Varying a minibinder against a flavodoxin-like protein

The target is a flavodoxin-like domain-containing protein from Lactobacillaceae: MKQLIIYYSWSGNTAALAHRLQQLMSADVFEIKVPAGTFSTDMYATSDIAKQQLTTGQLPALNEPLPNFGEYDEILVGGPVWSGSPATPVLALLELLKHGNVSAQLAPFYTHAGSAVGYEADFEKAAGSLTVLPGLSIAGSGTNDDTEIQKWVNRLK

The starting design is an 88-residue minibinder: MRFSVDDWTVSPRLIASLEPLREDTLRVRFYENEDGRPRRFVAEIPVRPAAFWNEDALDDLLRRAGIESAADRAAAGARLLEIFARHR

Predicted starting complex, target first:
Amino acid sequence: MKQLIIYYSWSGNTAALAHRLQQLMSADVFEIKVPAGTFSTDMYATSDIAKQQLTTGQLPALNEPLPNFGEYDEILVGGPVWSGSPATPVLALLELLKHGNVSAQLAPFYTHAGSAVGYEADFEKAAGSLTVLPGLSIAGSGTNDDTEIQKWVNRLK
Amino acid sequence: MRFSVDDWTVSPRLIASLEPLREDTLRVRFYENEDGRPRRFVAEIPVRPAAFWNEDALDDLLRRAGIESAADRAAAGARLLEIFARHR
């Protein structure tokens, strides 16, 4: 089984969780970047930008190059929770994956401030016909969640 | 010392209060919890309940404001997200 951890991180929480996952499993790791200036360092300005992207249907560009997704059997897709849903760069990634002849199963991991009900349903909808495995929901960066993280990783084998 | 109207206990270490700051903005203040009473001021953040789209960013905001405990941030964040839901 060949696995990829691919993630977008705005605050650093998702990146910290992705790094933790890399230490627990033998997977390639790739951070999605967006063009400089796509979002703000201010969380409310970033929220306004994301709302506009969704309203217009103009998801953000993803910086190239991207990995060859066809190499992988399983893709762990990480991101912050924005309004109960995947962040717009993760939505942009899912658009690429669902149109890209990808056969990998997807497993979401997502970071928030204590609640993210509905995220996996929205993620699954955005993934189209791709298989979505049960995800990992983490408040913050997962510093107190080692048992839950290890349990989730073991289920992905 | 005067306390705000809407105190709640976040944890054995932390109490939070919520008060209006301006029309679209609330102020959340955090105090050390001493036997159920708010004591020393710890941190404050402004929040915009109706426009808030960034659950992950709320954790980062709490951390940068000085709420060092991940458990305290998750407890405070969950309560704030519940409050935000009432403003939608």
């Amino acid at each position: 089984m060949k696995q990829l951890i691919i993630y977008y991180s705005w605050s650093g929480n998702t990146a910290a969780l992705a790094h933790r996952l890399q230490q627990l499993m033998s997977a390639d790791v790739f951070e999605i970047k967006v063009p400089a200036g796509t979002f703000s360092t201010d969380m409310y300005a970033t929220s306004d930008i994301a709302k506009q992207q969704l309203t217009t249907g103009q998801l953000p560009a993803l910086n190239e190059p991207l990995p060859n997704f066809g190499e992988y059997d399983e893709i762990l897709v990480g991101g912050p929770v924005w309004s109960g849903s995947p962040a717009t760069p993760v939505l942009a990634l899912l658009e690429l994956l669902k149109h890209g002849n990808v056969s990998a199963q997807l497993a979401p991991f997502y970071t928030h401030a204590g609640s993210a009900v509905g995220y996996e349903a929205d993620f699954e909808k955005a993934a189209g016909s791709l298989t979505v495995l049960p995800g990992l929901s983490i408040a913050g960066s997962g510093t107190n969640d080692d048992t839950e993280i290890q349990k989730w990783v073991n289920r992905l084998k | 010392m005067r306390f705000s109207v809407d105190d709640w206990t976040v944890s054995p270490r932390l109490i939070a209060s919520l008060e209006p700051l301006r029309e679209d903005t609330l102020r959340v203040r955090f105090y050390e919890n001493e036997d159920g009473r708010p004591r020393r001021f710890v941190a404050e953040i402004p929040v915009r309940p109706a426009a808030f789209w960034n659950e992950d960013a709320l954790d980062d905001l709490l951390r940068r404001a000085g709420i060092e405990s991940a458990a305290d941030r998750a407890a405070a964040g969950a309560r704030l997200l519940e409050i935000f839901a009432r403003h939608r």

The site on the target combines polar residues, including Ser11, Asn13 and Thr111, with accessible backbone around Val81, Ser83 and Gly84 and the larger, more hydrophobic side chains of Trp10, Met43, Tyr44 and Trp82. The binder meets it with a loop and two helices. All structures and binding outcomes here are computed, not measured. Each variant is compared with the parent, meaning the best design so far.

Does Trp53His, in the binder's loop, sacrifice binding strength? Result: Yes, predicted strength drops sharply. Trp53 shares a backbone hydrogen bond with target Ser83, and the variant cannot be placed reliably on the target. Histidine has the same backbone atoms, so the larger indole ring probably helps seat the loop.

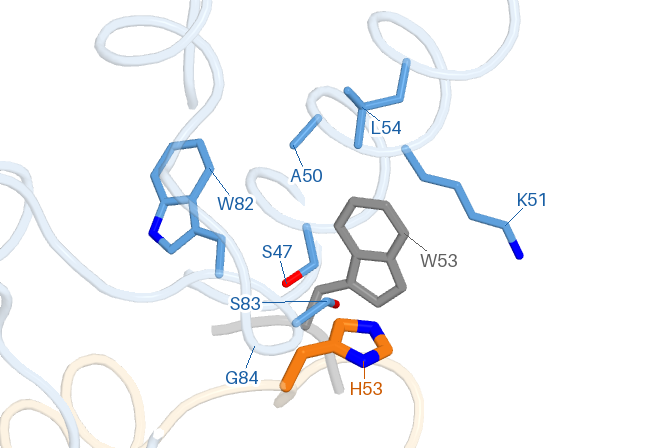
Trp53His overlaid on the parent's pose near target Ser47, Lys51 and Ser83, with the old side chain gray, the new one orange and target residues blue. In every panel, a dashed line is a polar contact in that particular model; the text follows the consensus of the predictions, so the two can differ.

Is binding impaired by Glu55Asn, in the binder's first helix? Result: Yes, severely, according to the prediction. The Glu55 side chain hydrogen-bonds to the backbone of target Ser83 and Gly84, whereas asparagine yields no dependable complex. Backbone NH groups suit a carboxylate, and a shorter, neutral amide may be a poor substitute.

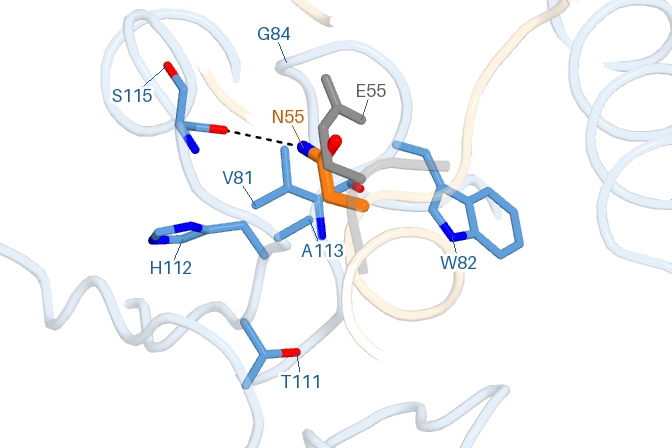
Glu55Asn among target Val81, Gly84, His112 and Ala113.

Relative to the parent, would Trp53Asp be expected to raise or lower binding? Result: Lower it, most likely by a lot. The loop's backbone bond to target Ser83 gives way to an uncertain placement. A small, charged side chain presumably cannot replace tryptophan's broad surface.

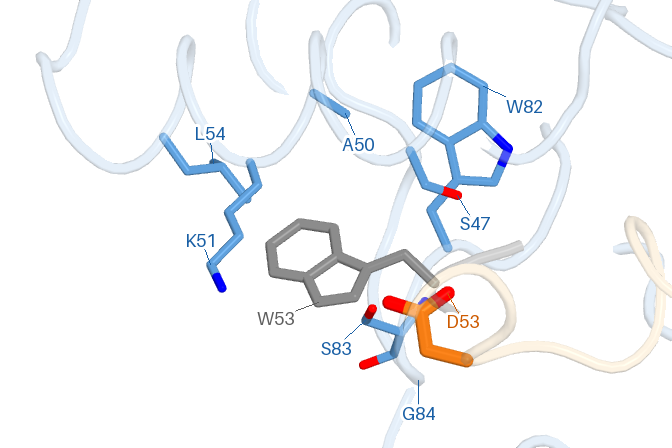
Trp53Asp on the parent's pose, beside target Ser47, Lys51 and Ser83.

Does the loop change Arg48Phe sacrifice binding strength? Result: Yes, much of the modelled strength is lost. Arg48 rests against target Tyr44 and hydrogen-bonds to it through its backbone. Phenylalanine could in principle stack with tyrosine, but no convincing arrangement emerges.

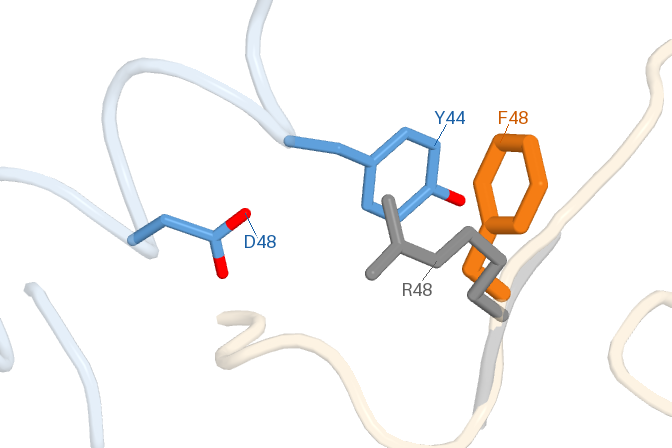
Arg48Phe superimposed on the parent, with target Tyr44 and Asp48.

Is binding impaired by Arg48Tyr? Result: Yes, predicted binding is badly impaired. Arginine's contact with target Tyr44 again has no reliable replacement. Adding a hydroxyl to the ring is not enough, hinting that charge or flexibility matters here.

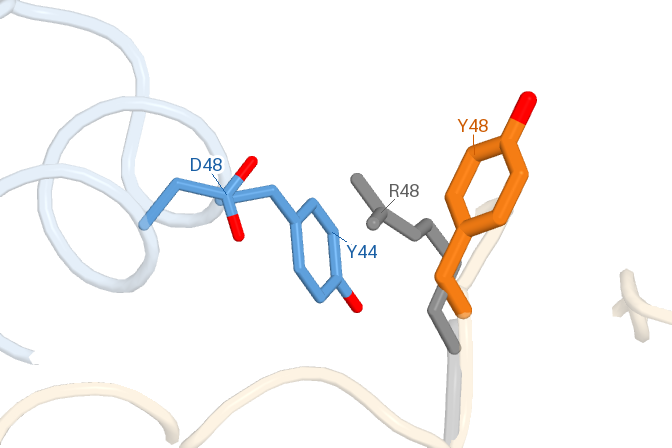
Arg48Tyr on the parent's pose, near target Tyr44 and Asp48.

Would Phe52Glu, in the same loop, be expected to raise or lower binding? Result: Lower it, and steeply. Phe52 only grazes target Ser83, yet glutamate leaves the binder's position unresolved. That light contact does not explain so large a loss.

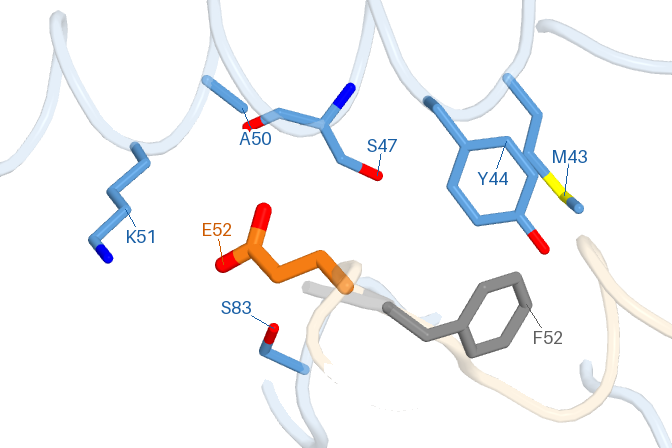
Phe52Glu overlaid on the parent, near target Met43, Tyr44 and Ser83.

Does Arg48Val sacrifice binding strength? Result: Yes, the computed loss is large. Where arginine lies against target Tyr44, short, branched valine gives no trustworthy fit. Like both rings, it lacks arginine's flexible reach and positive charge, which may suit nearby target Asp48.

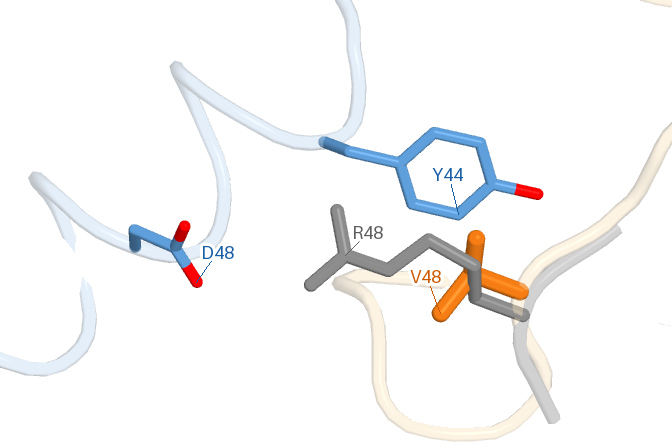
Arg48Val laid onto the parent's pose, with target Tyr44 and Asp48.

Is binding impaired by Glu55Asp? Result: Not at all; predicted binding is enhanced, and this variant becomes the parent. Aspartate keeps the hydrogen bonds to the backbone of target Val81, Ser83 and Gly84 while releasing His112 and Ala113. Elsewhere, binder Asn54 and Arg88 gain hydrogen bonds to target Ser47 and Ser83, respectively. Binder Asp60 eases off target Ser11, and binder Ala78 loses its bond to target Ala113. Since similarly sized asparagine fares so poorly, the charge seems important, and the shorter side chain may position it better.

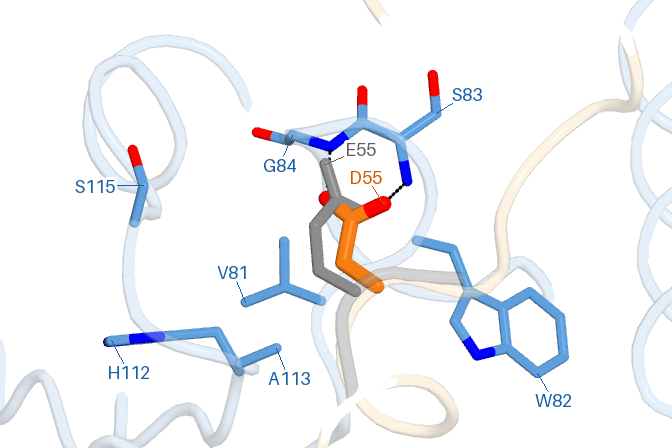
Glu55Asp beside target Val81, Ser83 and Gly84.

Would Ala85Arg, in the binder's second helix, be expected to raise or lower binding? Result: Neither; binding likely stays about the same, so the change is not kept. Alanine has no consistent target contact, and arginine merely brushes target Ser115.

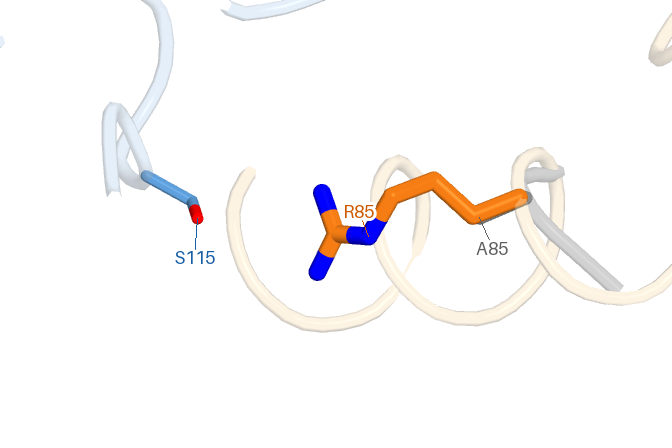
Ala85Arg near target Ser115.

Does Asp56Leu, in the first helix, sacrifice binding strength? Result: Yes, predicted strength falls heavily. Asp56 hydrogen-bonds to target Ser11, Asn13 and Thr111, and its backbone pairs with target Val81. Leucine produces no credible placement, probably because its hydrocarbon side chain cannot satisfy those polar partners.

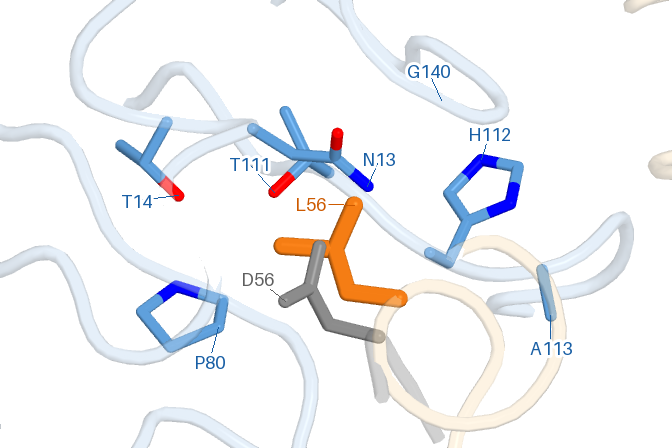
Asp56Leu on the parent's pose, among target Asn13, Pro80 and Thr111.

Is binding impaired by Phe52His? Result: No, modelled binding is preserved, and the parent stays. In this parent, Phe52 nestles against target Ser47, Trp82 and Ser83, while histidine only skims Ser47 and Ser83. Together with the earlier glutamate result, this suggests that the position tolerates another ring better than a negative charge.

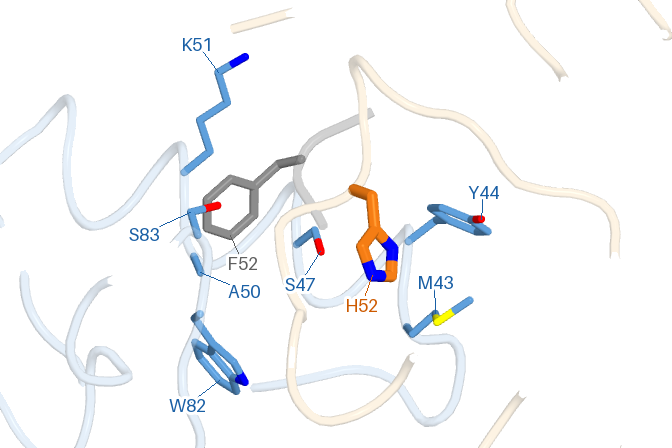
Phe52His near target Ser47, Trp82 and Ser83.

Relative to the parent, would Asp60Asn in the first helix be expected to raise or lower binding? Result: Raise it, most likely, and the change is carried forward. Both residues make only glancing contact with target Ser11, so the contacts do not explain the gain. Removing a charge near binder Asp56 and Asp59 might ease repulsion.

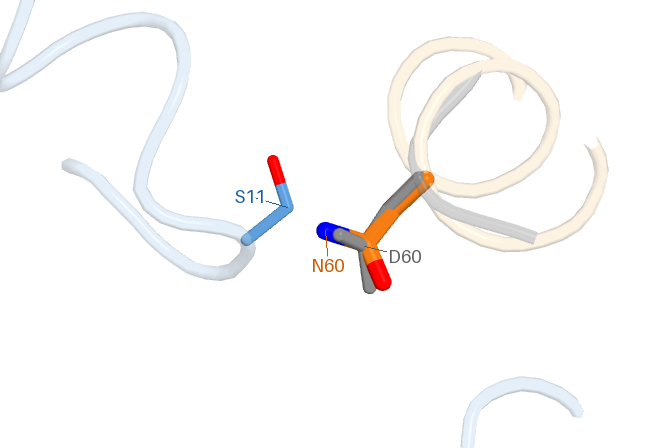
Asp60Asn beside target Ser11.

Does Trp53Phe sacrifice binding strength? Result: Yes, the prediction is far weaker. In the current parent, Trp53 spans target Ser47, Lys51, Leu54 and Ser83, while phenylalanine gives no well-defined complex. With histidine and aspartate also faring badly, the full indole seems to matter, beyond simply having an aromatic ring.

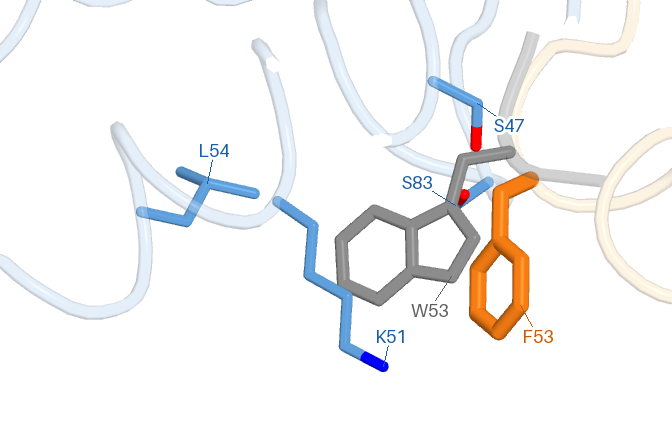
Trp53Phe with target Ser47, Lys51, Leu54 and Ser83.

Is binding impaired by Asn54Leu, in the binder's loop? Result: No, computed binding is enhanced, making this the new parent. Asparagine's hydrogen bonds to target Trp82 and Ser47 give way to packing against target Trp10, Met43, Thr46, Ser47 and Trp82. Binder Ala57 and Leu81 lose their respective contacts with target Met43 and Ser115, but filling this largely hydrophobic pocket apparently outweighs the losses. A hydrogen bond can be worth trading when the surroundings are mostly nonpolar.

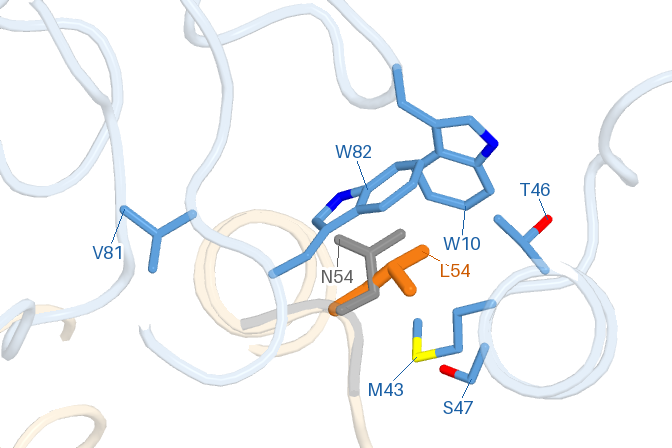
Asn54Leu among target Trp10, Met43, Thr46 and Trp82.

Would Val47Tyr, in a binder strand, be expected to raise or lower binding? Result: Lower it, by a wide margin. Either residue scarcely reaches target Tyr44, but the neighboring contacts shift. Binder Pro46 and Phe52 gain backbone hydrogen bonds, and binder Arg48 forms a salt bridge with target Asp48. Meanwhile, binder Ala51 and Phe52 come away from target Tyr44, and Phe52 also leaves target Met43. The new polar contacts seem not to repay the lost packing.

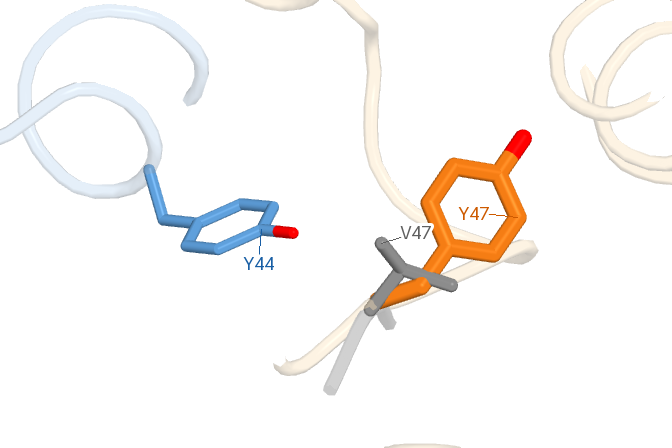
Val47Tyr near target Tyr44.

Does Gly77Phe, in the second helix, sacrifice binding strength? Result: Yes, predicted strength declines. Phenylalanine presses against target Ala113, which glycine hardly meets, and binder Pro46 and Arg48 gain polar contacts, including the salt bridge to target Asp48. However, binder Ala51 and Phe52 lose the same packing as with Val47Tyr, again suggesting that it is worth more than the additions.

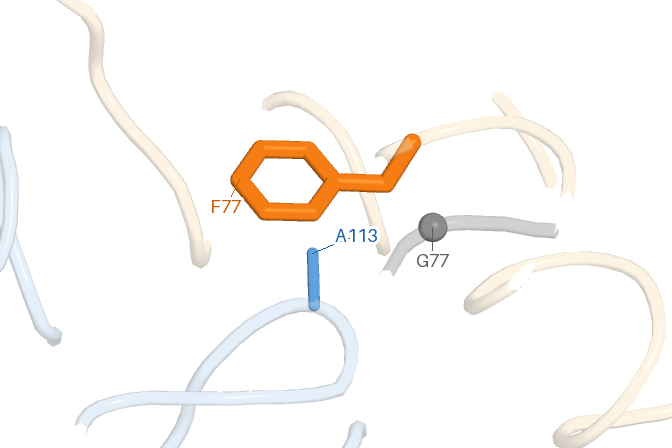
Gly77Phe beside target Ala113.

Is binding impaired by Ala78Gly, in the same helix? Result: No, it is expected to be about the same, and the parent is retained. Packing against target Gly114 is exchanged for a backbone hydrogen bond with target Ala113, while binder Asn60 gains a bond to target Asn13. The trade appears even.

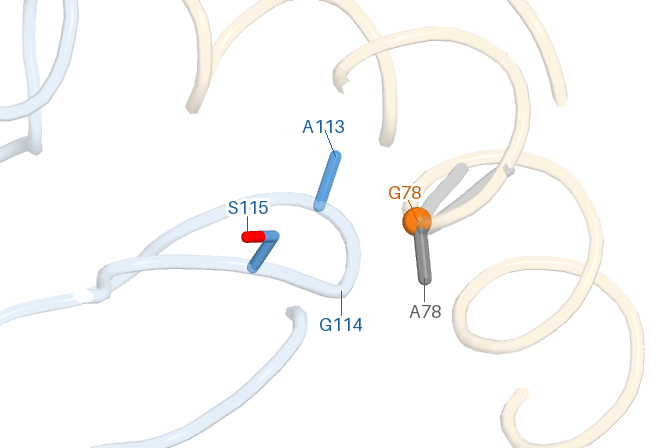
Ala78Gly with target Ala113, Gly114 and Ser115.

The best design overall carries Asn54Leu, Glu55Asp and Asp60Asn, and is predicted to bind far better than the start: MRFSVDDWTVSPRLIASLEPLREDTLRVRFYENEDGRPRRFVAEIPVRPAAFWLDDALDNLLRRAGIESAADRAAAGARLLEIFARHR

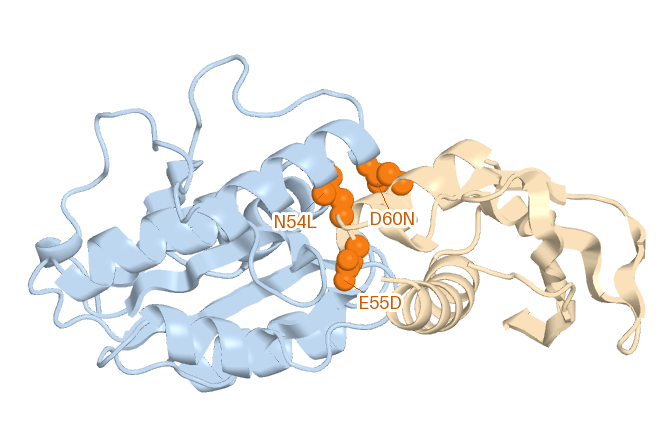
The whole final complex, with the target pale blue, the binder pale orange and side chains that differ from the start as orange spheres.

For this target, the predictions favor an interface centered on binder positions 53 to 56. They prefer tryptophan at 53 against the target helix bearing Ser47 and Lys51, and leucine at 54 among target Trp10, Met43 and Trp82. Aspartate suits both 55, facing the backbone of target Ser83 and Gly84, and 56, facing the hydroxyls of target Ser11 and Thr111. Around that core, they favor arginine at 48, a ring at 52 and neutral asparagine at 60.

The predictions argue against shrinking binder Trp53, removing the carboxylate at 55 or 56, putting glutamate at 52, or replacing Arg48 with an aromatic or hydrophobic residue. They also disfavor bulky rings at binder positions 47 and 77, which bring extra polar contacts elsewhere but cost the loop packing against target Met43 and Tyr44.